# Mutating a minibinder against serine acetyltransferase

The target is serine acetyltransferase from Eubacteriales, possibly a single domain of it.

Target sequence: MKIKDMLKAFAMGFNYEKYFSRREKIFDKGTPKLIKNYYKFYLRRVDAKNGADINFCSEGEDCFDGRPTLGHGIKGIVIAGGAKIGRNCYISHQVTIGRSKNQVPVIGDNVYIGPGAKIFGGIKVGNNVRIGANCIVFQDIPDNATVVLEKPRIIIKDSEYQYYAFKTE

Starting minibinder: MEKFSKEFKEDVEEDILAKFPPEEREELYKLMKGKYNSKDFYMIVKLFMAFAKGKISKEEFIRRLREIVNN

In silico complex, binder last:
């Protein structure tokens, strides 16, 4: 029943199929202007509800070459207008694909983008690349690369040490 | 004038229902099944966008929706 399906979508908070099917229609030349404006309105509201901003400023150009796989819906995802993302990409939560010096990234096919990764500027990310969590990428990445952070520095405290977050003096 | 696909009408109706608690949806659905032309539907779309933006109250949205679908 259609009402049951609507209740299910409401409870889940993010509807992948609805989001992308409506997004794709705003780039279709045959879609009437009122319908495009309504779907743009829908997309902006869903983005805002999820702390996201997935730009569609160019009606003739979608940033996605095919629908990406999403780890946690669009939660916290920010994609600058004009950015390009190839086929078969995975985008986790809180990823930023951002503008720097008025230029945006071009990302190839089969790219994994881990949680919190930041990709900025007029760079090229090649095909079959994996970008690890919280990596900050502002240079070209060759095909077949894996980008990772350096290992954290671990400082082990004495067993008698106690951390006090809040103390009233 | 008749430029709205069945799909778009269903999308808008679905989105309207989603703005309301589950217990209110069946009555709202019955209300929206009333007969209305493309001009009326254009008005419903604009009215809903205003409601969703917070420009009109839920009560005002429902009142004006009833006026549109009961003509």
């Amino acid at each position: 029943m259609k009402i049951k399906d609507m209740l299910k979508a409401f409870a889940m908070g993010f509807n992948y199929e609805k989001y992308f099917s409506r997004r794709e229609k705003i780039f279709d030349k045959g879609t009437p202007k009122l319908i495009k404006n309504y779907y743009k309105f829908y997309l902006r509201r869903v983005d805002a509800k999820n702390g996201a901003d997935i730009n569609f400023c160019s009606e003739g150009e979608d940033c996605f070459d095919g629908r990406p796989t999403l780890g946690h819906g669009i939660k916290g995802i920010v994609i600058a207008g004009g950015a390009k993302i190839g086929r078969n990409c995975y985008i986790s939560h809180q990823v930023t694909i951002g503008r720097s010096k008025n230029q945006v990234p071009v990302i190839g096919d089969n790219v994994y983008i881990g949680p919190g990764a930041k990709i900025f500027g007029g760079i090229k990310v090649g095909n079959n690349v994996r970008i690890g969590a919280n990596c900050i990428v502002f240079q070209d990445i060759p095909d077949n690369a894996t980008v990772v952070l350096e290992k954290p520095r671990i400082i082990i405290k004495d067993s008698e040490y106690q951390y006090y977050a809040f103390k009233t003096e | 004038m008749e430029k709205f696909s069945k799909e778009f009408k269903e999308d808008v109706e679905e989105d309207i229902l989603a703005k309301f608690p589950p217990e209110e949806r069946e009555e709202l659905y019955k209300l929206m099944k009333g007969k209305y032309n493309s001009k009326d539907f254009y008005m419903i779309v604009k009215l809903f966008m205003a409601f969703a933006k917070g420009k009109i109250s839920k009560e005002e949205f429902i009142r004006r929706l009833r006026e549109i679908v009961n003509n």

All structures and binding changes here are computed predictions, not measurements.

## Lysine 3 to methionine, glutamate 14 to tyrosine

Q: The starting design is the first reference, meaning the best design so far. What happens when binder lysine 3 becomes methionine and glutamate 14 becomes tyrosine?

A: The modelled interface deteriorates sharply, and the mutant cannot be placed reliably. Lys3, in a loop, has no lasting target contact, while Glu14 in helix 1 forms a salt bridge with target Lys18. Tyrosine lacks that negative charge, though either mutation could be responsible.

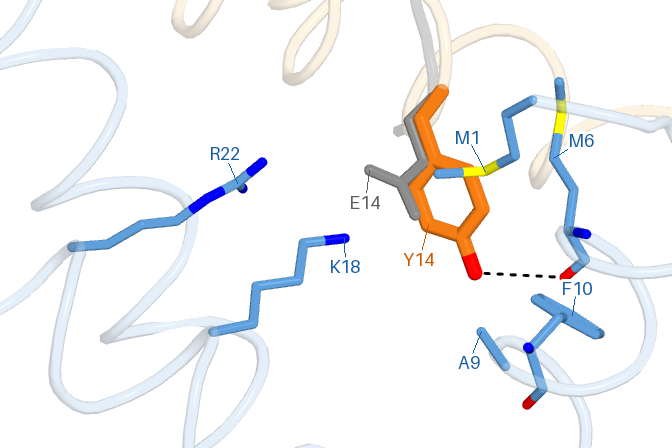
Glutamate 14 to tyrosine near target Met1, Lys18 and Arg22, with the old side chain gray, the new one orange and target residues blue. In every panel, a dashed line is a polar contact in that particular model; the text goes by what most predictions agree on, which may be fewer bonds.

## Aspartate 11 to methionine, valine 45 to isoleucine

Q: How does the binder fare with aspartate 11 to methionine in helix 1 and valine 45 to isoleucine in helix 3?

A: The pair brings a large predicted loss. Asp11 forms a salt bridge with target Arg22 and a hydrogen bond to target Tyr39, whereas methionine only rests against target Tyr38 and Tyr39. The binder shifts, and its residue 45 trades target Tyr38 for Leu34. Losing aspartate's polar bonds is a plausible cause.

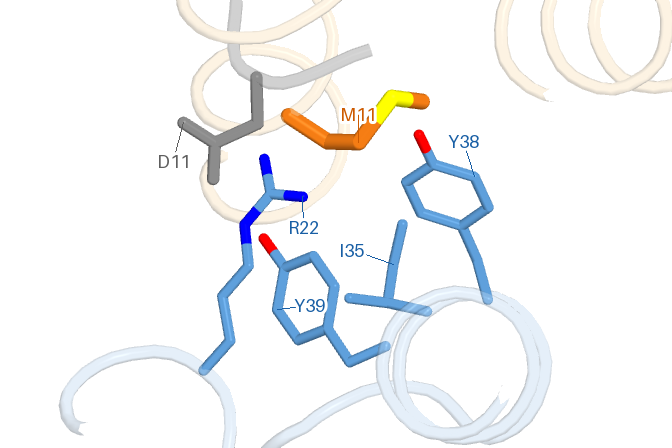
Aspartate 11 to methionine, with target Arg22, Ile35, Tyr38 and Tyr39.

## Lysine 39 to arginine

Q: What does lysine 39 to arginine do in the binder's helix 3?

A: The modelled interface is essentially unchanged, so the reference stays. The mutation preserves the positive charge, and neither side chain makes steady contact with the target.

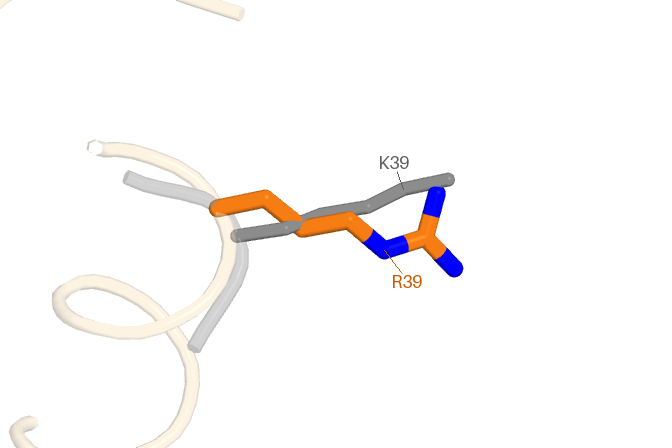
Lysine 39 to arginine, with no target residue near enough to show.

## Leucine 17 to glutamate, tyrosine 29 to valine

Q: What follows from leucine 17 to glutamate in binder helix 1, together with tyrosine 29 to valine in helix 2?

A: Predicted binding stays about level, and the pair is not kept. Neither position holds a contact with the target before or after, which probably explains why such different side chains are tolerated.

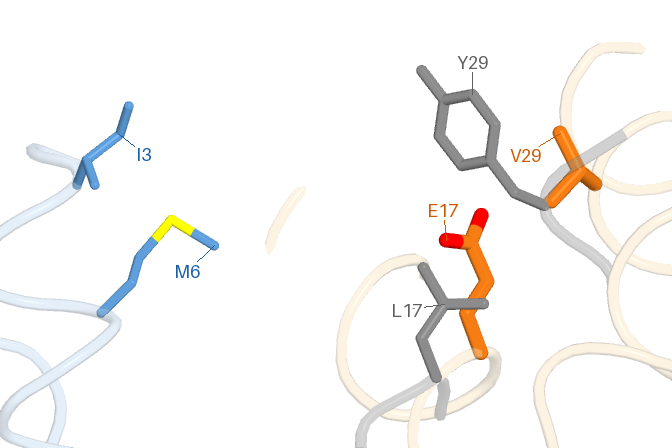
Leucine 17 to glutamate and tyrosine 29 to valine, with target Ile3 and Met6.

## Phenylalanine 4 to tyrosine, aspartate 40 to serine

Q: Suppose binder phenylalanine 4, in a loop, becomes tyrosine, and aspartate 40, in helix 3, becomes serine. What is the result?

A: The modelled interface improves, and this mutant becomes the reference. Phe4 lies against target Leu34, and Tyr4 also reaches Ile35. Binder Val45 now touches target Leu34 too, while position 40 has no steady contact in either form. Broader cover of this hydrophobic patch may help, but the mutations are not tested separately.

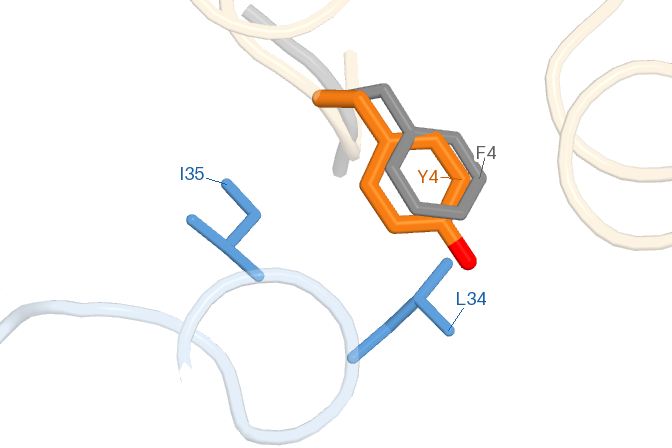
Phenylalanine 4 to tyrosine beside target Leu34 and Ile35.

## Leucine 17 to tryptophan

Q: With Tyr4 and Ser40 carried forward, what does binder leucine 17 to tryptophan do?

A: It is predicted to destabilize the complex. In this reference Leu17 touches target Met6, and tryptophan does not. Since glutamate was tolerated here in the earlier pair, the bulk of the ring is a likelier cause than the loss of leucine.

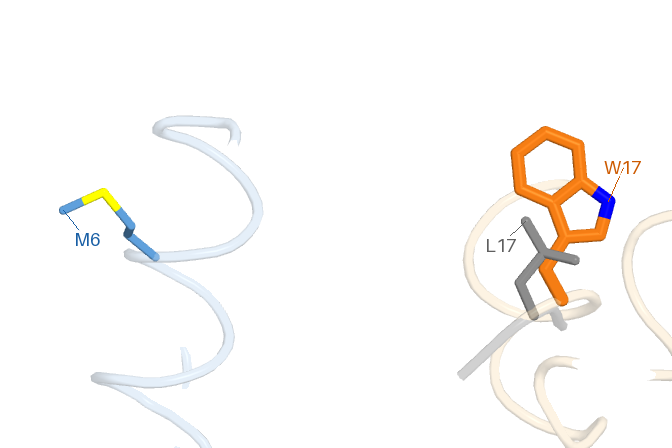
Leucine 17 to tryptophan near target Met6.

## Phenylalanine 8 to valine, aspartate 11 to proline

Q: How does binder helix 1 respond to phenylalanine 8 to valine plus aspartate 11 to proline?

A: The predicted loss is large, with no trustworthy pose. In the reference, Phe8 sits against target Ile35, Tyr38 and Tyr39, and Asp11 bonds to target Arg22 and Tyr39. Proline cannot supply those bonds and tends to break helices, while valine is shorter than phenylalanine and suits helices less well. Either could contribute.

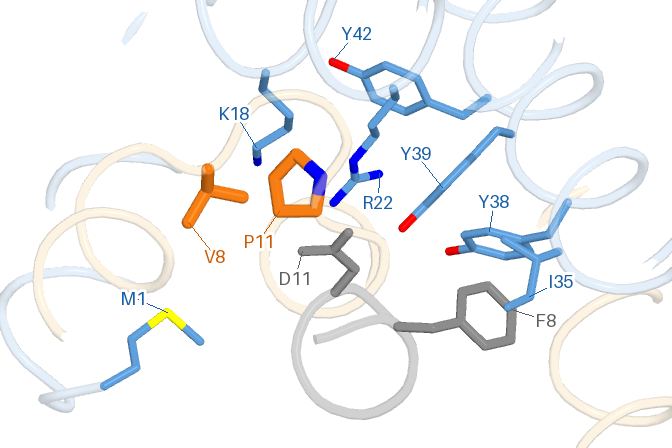
Phenylalanine 8 to valine and aspartate 11 to proline, overlaid on the reference pose near target Arg22, Ile35, Tyr38 and Tyr39.

## Phenylalanine 48 to methionine, alanine 52 to glutamine

Q: What comes of phenylalanine 48 to methionine and alanine 52 to glutamine, both in binder helix 3?

A: The modelled interface deteriorates. Met48 still meets target Tyr38. Gln52 keeps alanine's contact with target Phe41 and its backbone hydrogen bond to target Arg45, but no longer packs against that arginine. Binder Val45 also leaves target Tyr38, and binder Met49 leaves target Phe41, suggesting that the pair loosens the helix's fit.

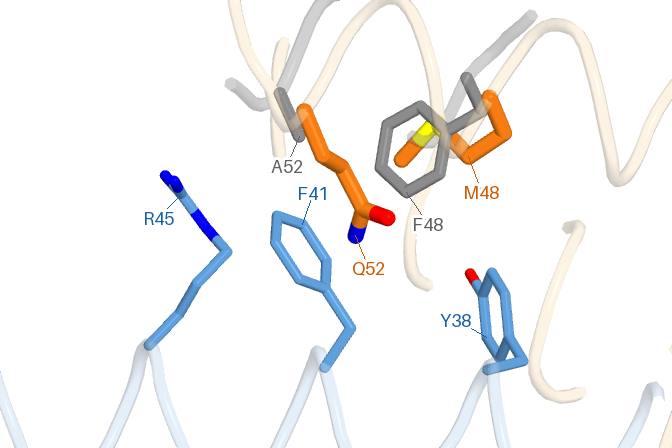
Phenylalanine 48 to methionine and alanine 52 to glutamine, with target Tyr38, Phe41 and Arg45.

## Phenylalanine 8 to isoleucine, methionine 49 to tyrosine

Q: What if binder phenylalanine 8 becomes isoleucine and methionine 49, in helix 3, becomes tyrosine?

A: Together they are predicted to destabilize the complex greatly. Ile8 retains target Ile35 but gives up Tyr38 and Tyr39. Where Met49 spans target Tyr38 and Phe41, tyrosine touches only Phe41, and binder Ala52 loses its backbone bond to target Arg45. The rigid ring may fit less well than flexible methionine, though its share of the loss is unknown.

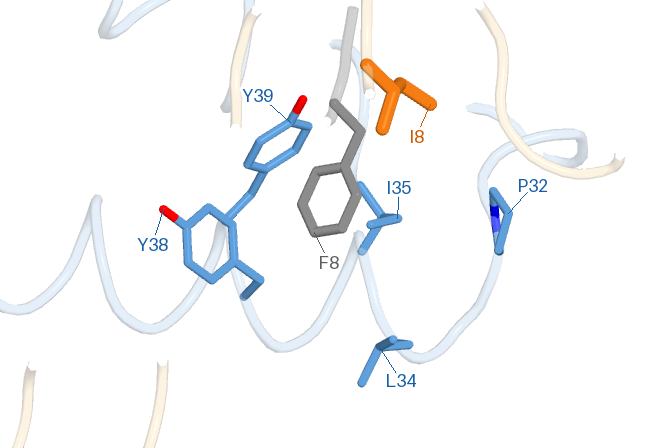
Phenylalanine 8 to isoleucine, with target Ile35, Tyr38 and Tyr39.

## Glutamate 7 to aspartate, methionine 49 to isoleucine

Q: How does the binder do with glutamate 7 to aspartate in helix 1 and methionine 49 to isoleucine?

A: This is a predicted loss. Glu7 forms a salt bridge with target Lys25, which aspartate, one carbon shorter, does not. Ile49 preserves the contacts with target Tyr38 and Phe41, but binder Tyr4 and Val45 slip off target Leu34. The shorter acid is a reasonable suspect, although it is not tested alone.

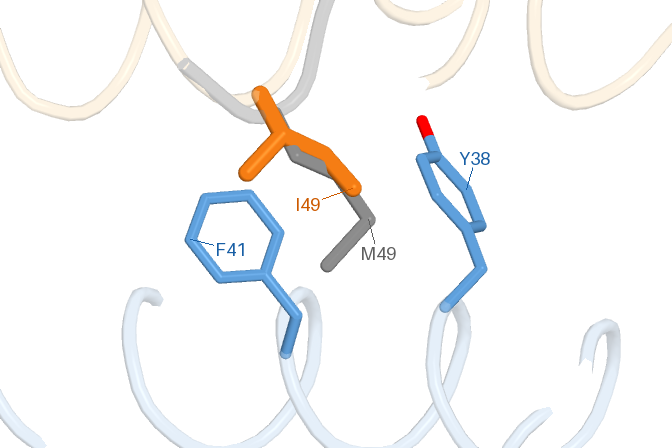
Methionine 49 to isoleucine beside target Tyr38 and Phe41.

## Phenylalanine 8 to proline

Q: What is the effect of binder phenylalanine 8 to proline by itself?

A: The modelled interface deteriorates severely, and no dependable pose emerges. The ring that lay on target Ile35, Tyr38 and Tyr39 is gone. Proline also lacks the backbone NH used in helical hydrogen bonds, so it may distort helix 1 and displace Glu7 and Asp11.

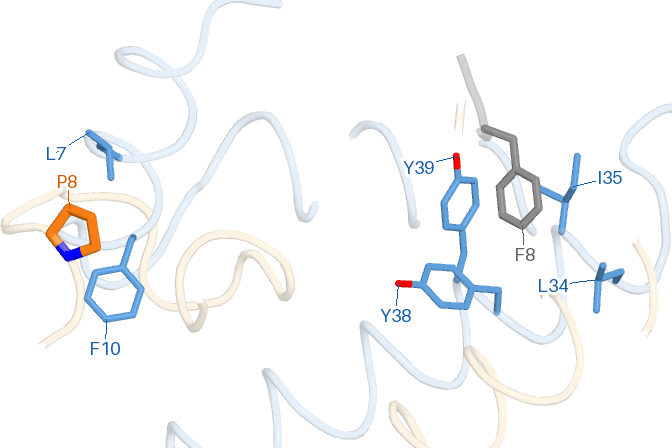
Phenylalanine 8 to proline, overlaid on the reference pose near target Ile35, Tyr38 and Tyr39.

## Arginine 25 to tyrosine

Q: Over in binder helix 2, what does arginine 25 to tyrosine bring?

A: It brings a predicted loss. Arg25 lies against target Leu7 and Phe10, whereas tyrosine meets Met6 and Phe10. Binder Pro22 also gains contact with target Phe10. These contacts offer no clear explanation for the decline.

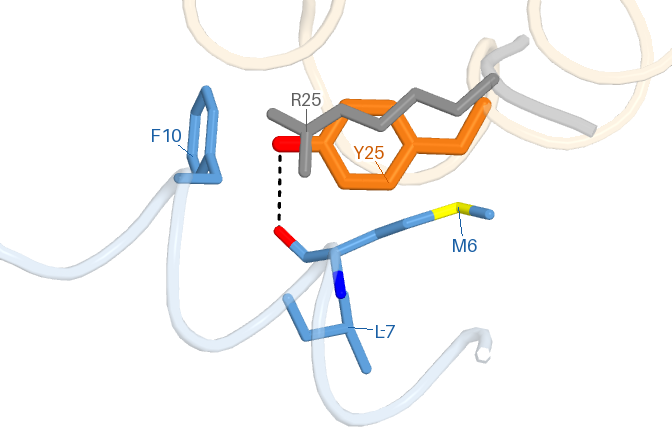
Arginine 25 to tyrosine, with target Met6, Leu7 and Phe10.

## Glutamate 10 to isoleucine

Q: What happens with glutamate 10 to isoleucine in binder helix 1?

A: The mutation is predicted to destabilize the complex strongly, leaving the pose uncertain. Glu10 only grazes target Met1, so direct contacts do not account for this. Removing a negative charge near a positively charged surface, or placing a branched side chain in the helix, might matter.

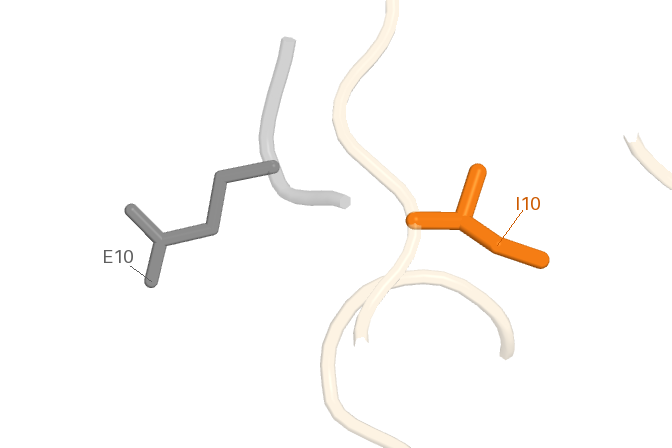
Glutamate 10 to isoleucine, overlaid on the reference pose, with no target residue near enough to show.

## Aspartate 11 to tyrosine

Q: How does binder aspartate 11 to tyrosine fare as a lone mutation?

A: The predicted loss is large. Tyrosine merely brushes target Arg22 and Tyr39, without aspartate's salt bridge or hydrogen bond. Binder Glu7 also parts from target Lys25. This isolates position 11 and suggests that a small acid suits it far better than a bulky ring.

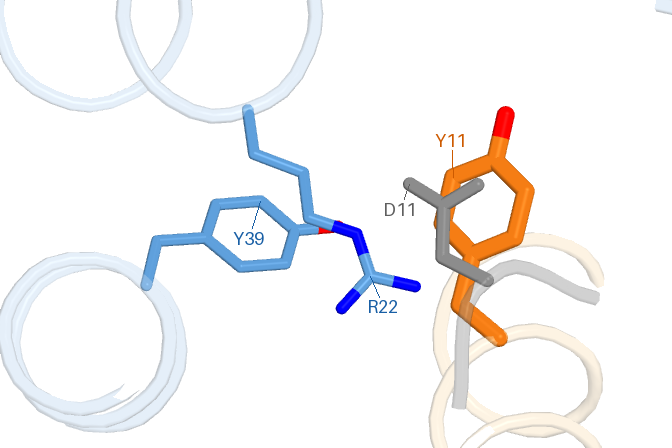
Aspartate 11 to tyrosine beside target Arg22 and Tyr39.

## Aspartate 11 to methionine, alanine 18 to valine

Q: What about aspartate 11 to methionine paired with alanine 18 to valine, also in binder helix 1?

A: The modelled interface deteriorates markedly. Met11 again exchanges polar bonds for packing on target Tyr38 and Tyr39, and Val18 loses alanine's faint touch on target Phe10. The binder shifts, taking its Tyr4 off target Leu34 and Ile35. Every mutant lacking Asp11 shows a large predicted loss, which points to that mutation here.

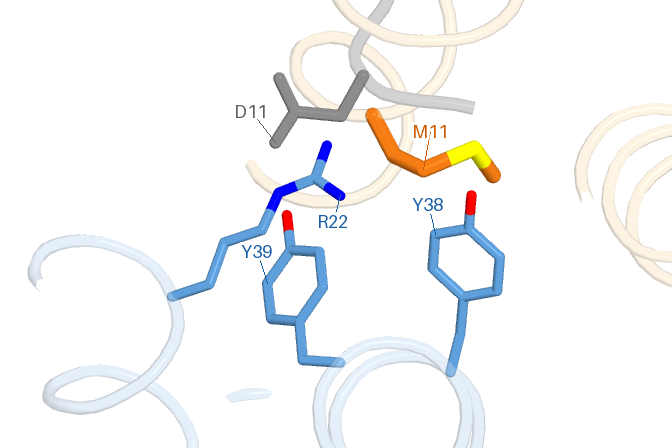
Aspartate 11 to methionine, with target Arg22, Tyr38 and Tyr39.

## Glutamate 14 to lysine

Q: What does reversing a binder charge, glutamate 14 to lysine, do?

A: It is predicted to destabilize the complex. Glu14 touches target Met1 and pairs with target Lys18, while lysine holds no steady contact. Binder Tyr4 also leaves target Leu34 and Ile35. As with tyrosine here, a negative charge is removed near target Lys18 and Arg22, and lysine may add repulsion.

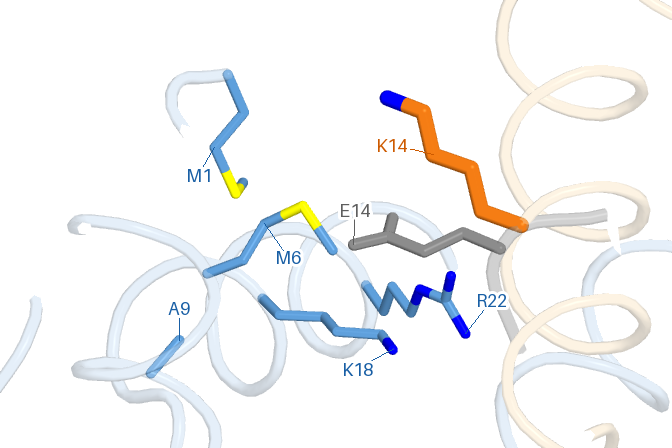
Glutamate 14 to lysine near target Met1, Lys18 and Arg22.

## Phenylalanine 8 to glutamine

Q: What is the outcome of binder phenylalanine 8 to glutamine?

A: It yields a predicted gain and becomes the reference. Gln8 keeps target Ile35, gives up Tyr38 and Tyr39, and reaches Pro32. Binder Tyr4 also reaches target Pro32, and binder Phe41 settles on target Leu34 and Ile35, although the salt bridge from binder Glu14 to target Lys18 disappears. Glutamine is slim and, unlike valine, isoleucine or proline, well suited to helices, so it may let its neighbours close in.

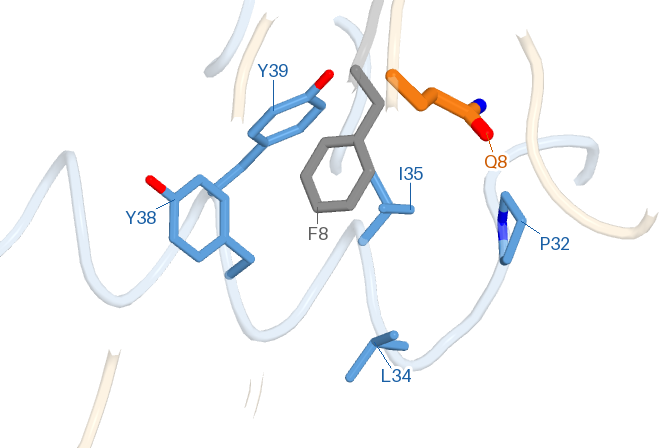
Phenylalanine 8 to glutamine, with target Pro32, Leu34, Ile35, Tyr38 and Tyr39.

## The resulting design and its target

The best design carries phenylalanine 4 to tyrosine, phenylalanine 8 to glutamine and aspartate 40 to serine. It shows a large predicted gain over the start, and its interface is modelled with confidence.

Final sequence: MEKYSKEQKEDVEEDILAKFPPEEREELYKLMKGKYNSKSFYMIVKLFMAFAKGKISKEEFIRRLREIVNN

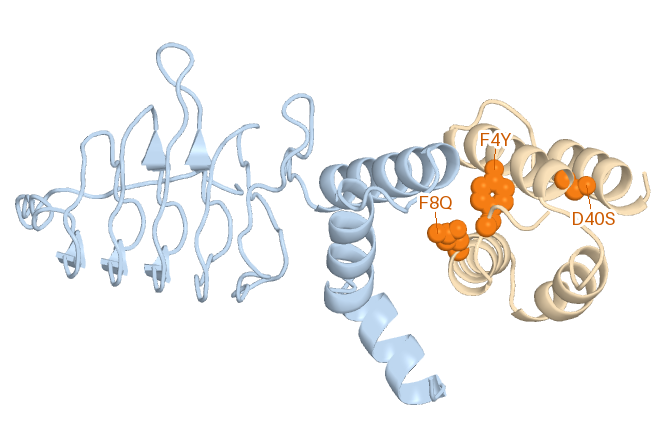
The final complex, with the target pale blue, the binder pale orange and the mutated side chains as orange spheres.

The predictions favor acids on binder helix 1, facing the target's positive charges. The evidence is strongest for Asp11, which engages target Arg22 and Tyr39. Binder Glu7 reaches target Lys25, and binder Asp15, never mutated, bonds to target Lys18, Arg22 and Tyr38. Glutamates 10 and 14 also seem worth keeping, even without salt bridges in the final model.

The predictions also favor close packing over target Pro32, Leu34 and Ile35, supplied by binder Tyr4, Phe41 and Tyr42 around a slender Gln8. Further along, hydrophobic binder Val12, Val45, Phe48 and Met49 cover target Tyr38, while the small binder Ala52 lies against target Phe41 and bonds through its backbone to target Arg45.

In the binder, the predictions argue against replacing Asp11, putting proline at 8, or introducing isoleucine at 10, lysine at 14, tryptophan at 17 or tyrosine at 25. Shortening Glu7 and altering positions 48, 49 or 52 also look unfavorable, though that evidence comes only from paired mutations.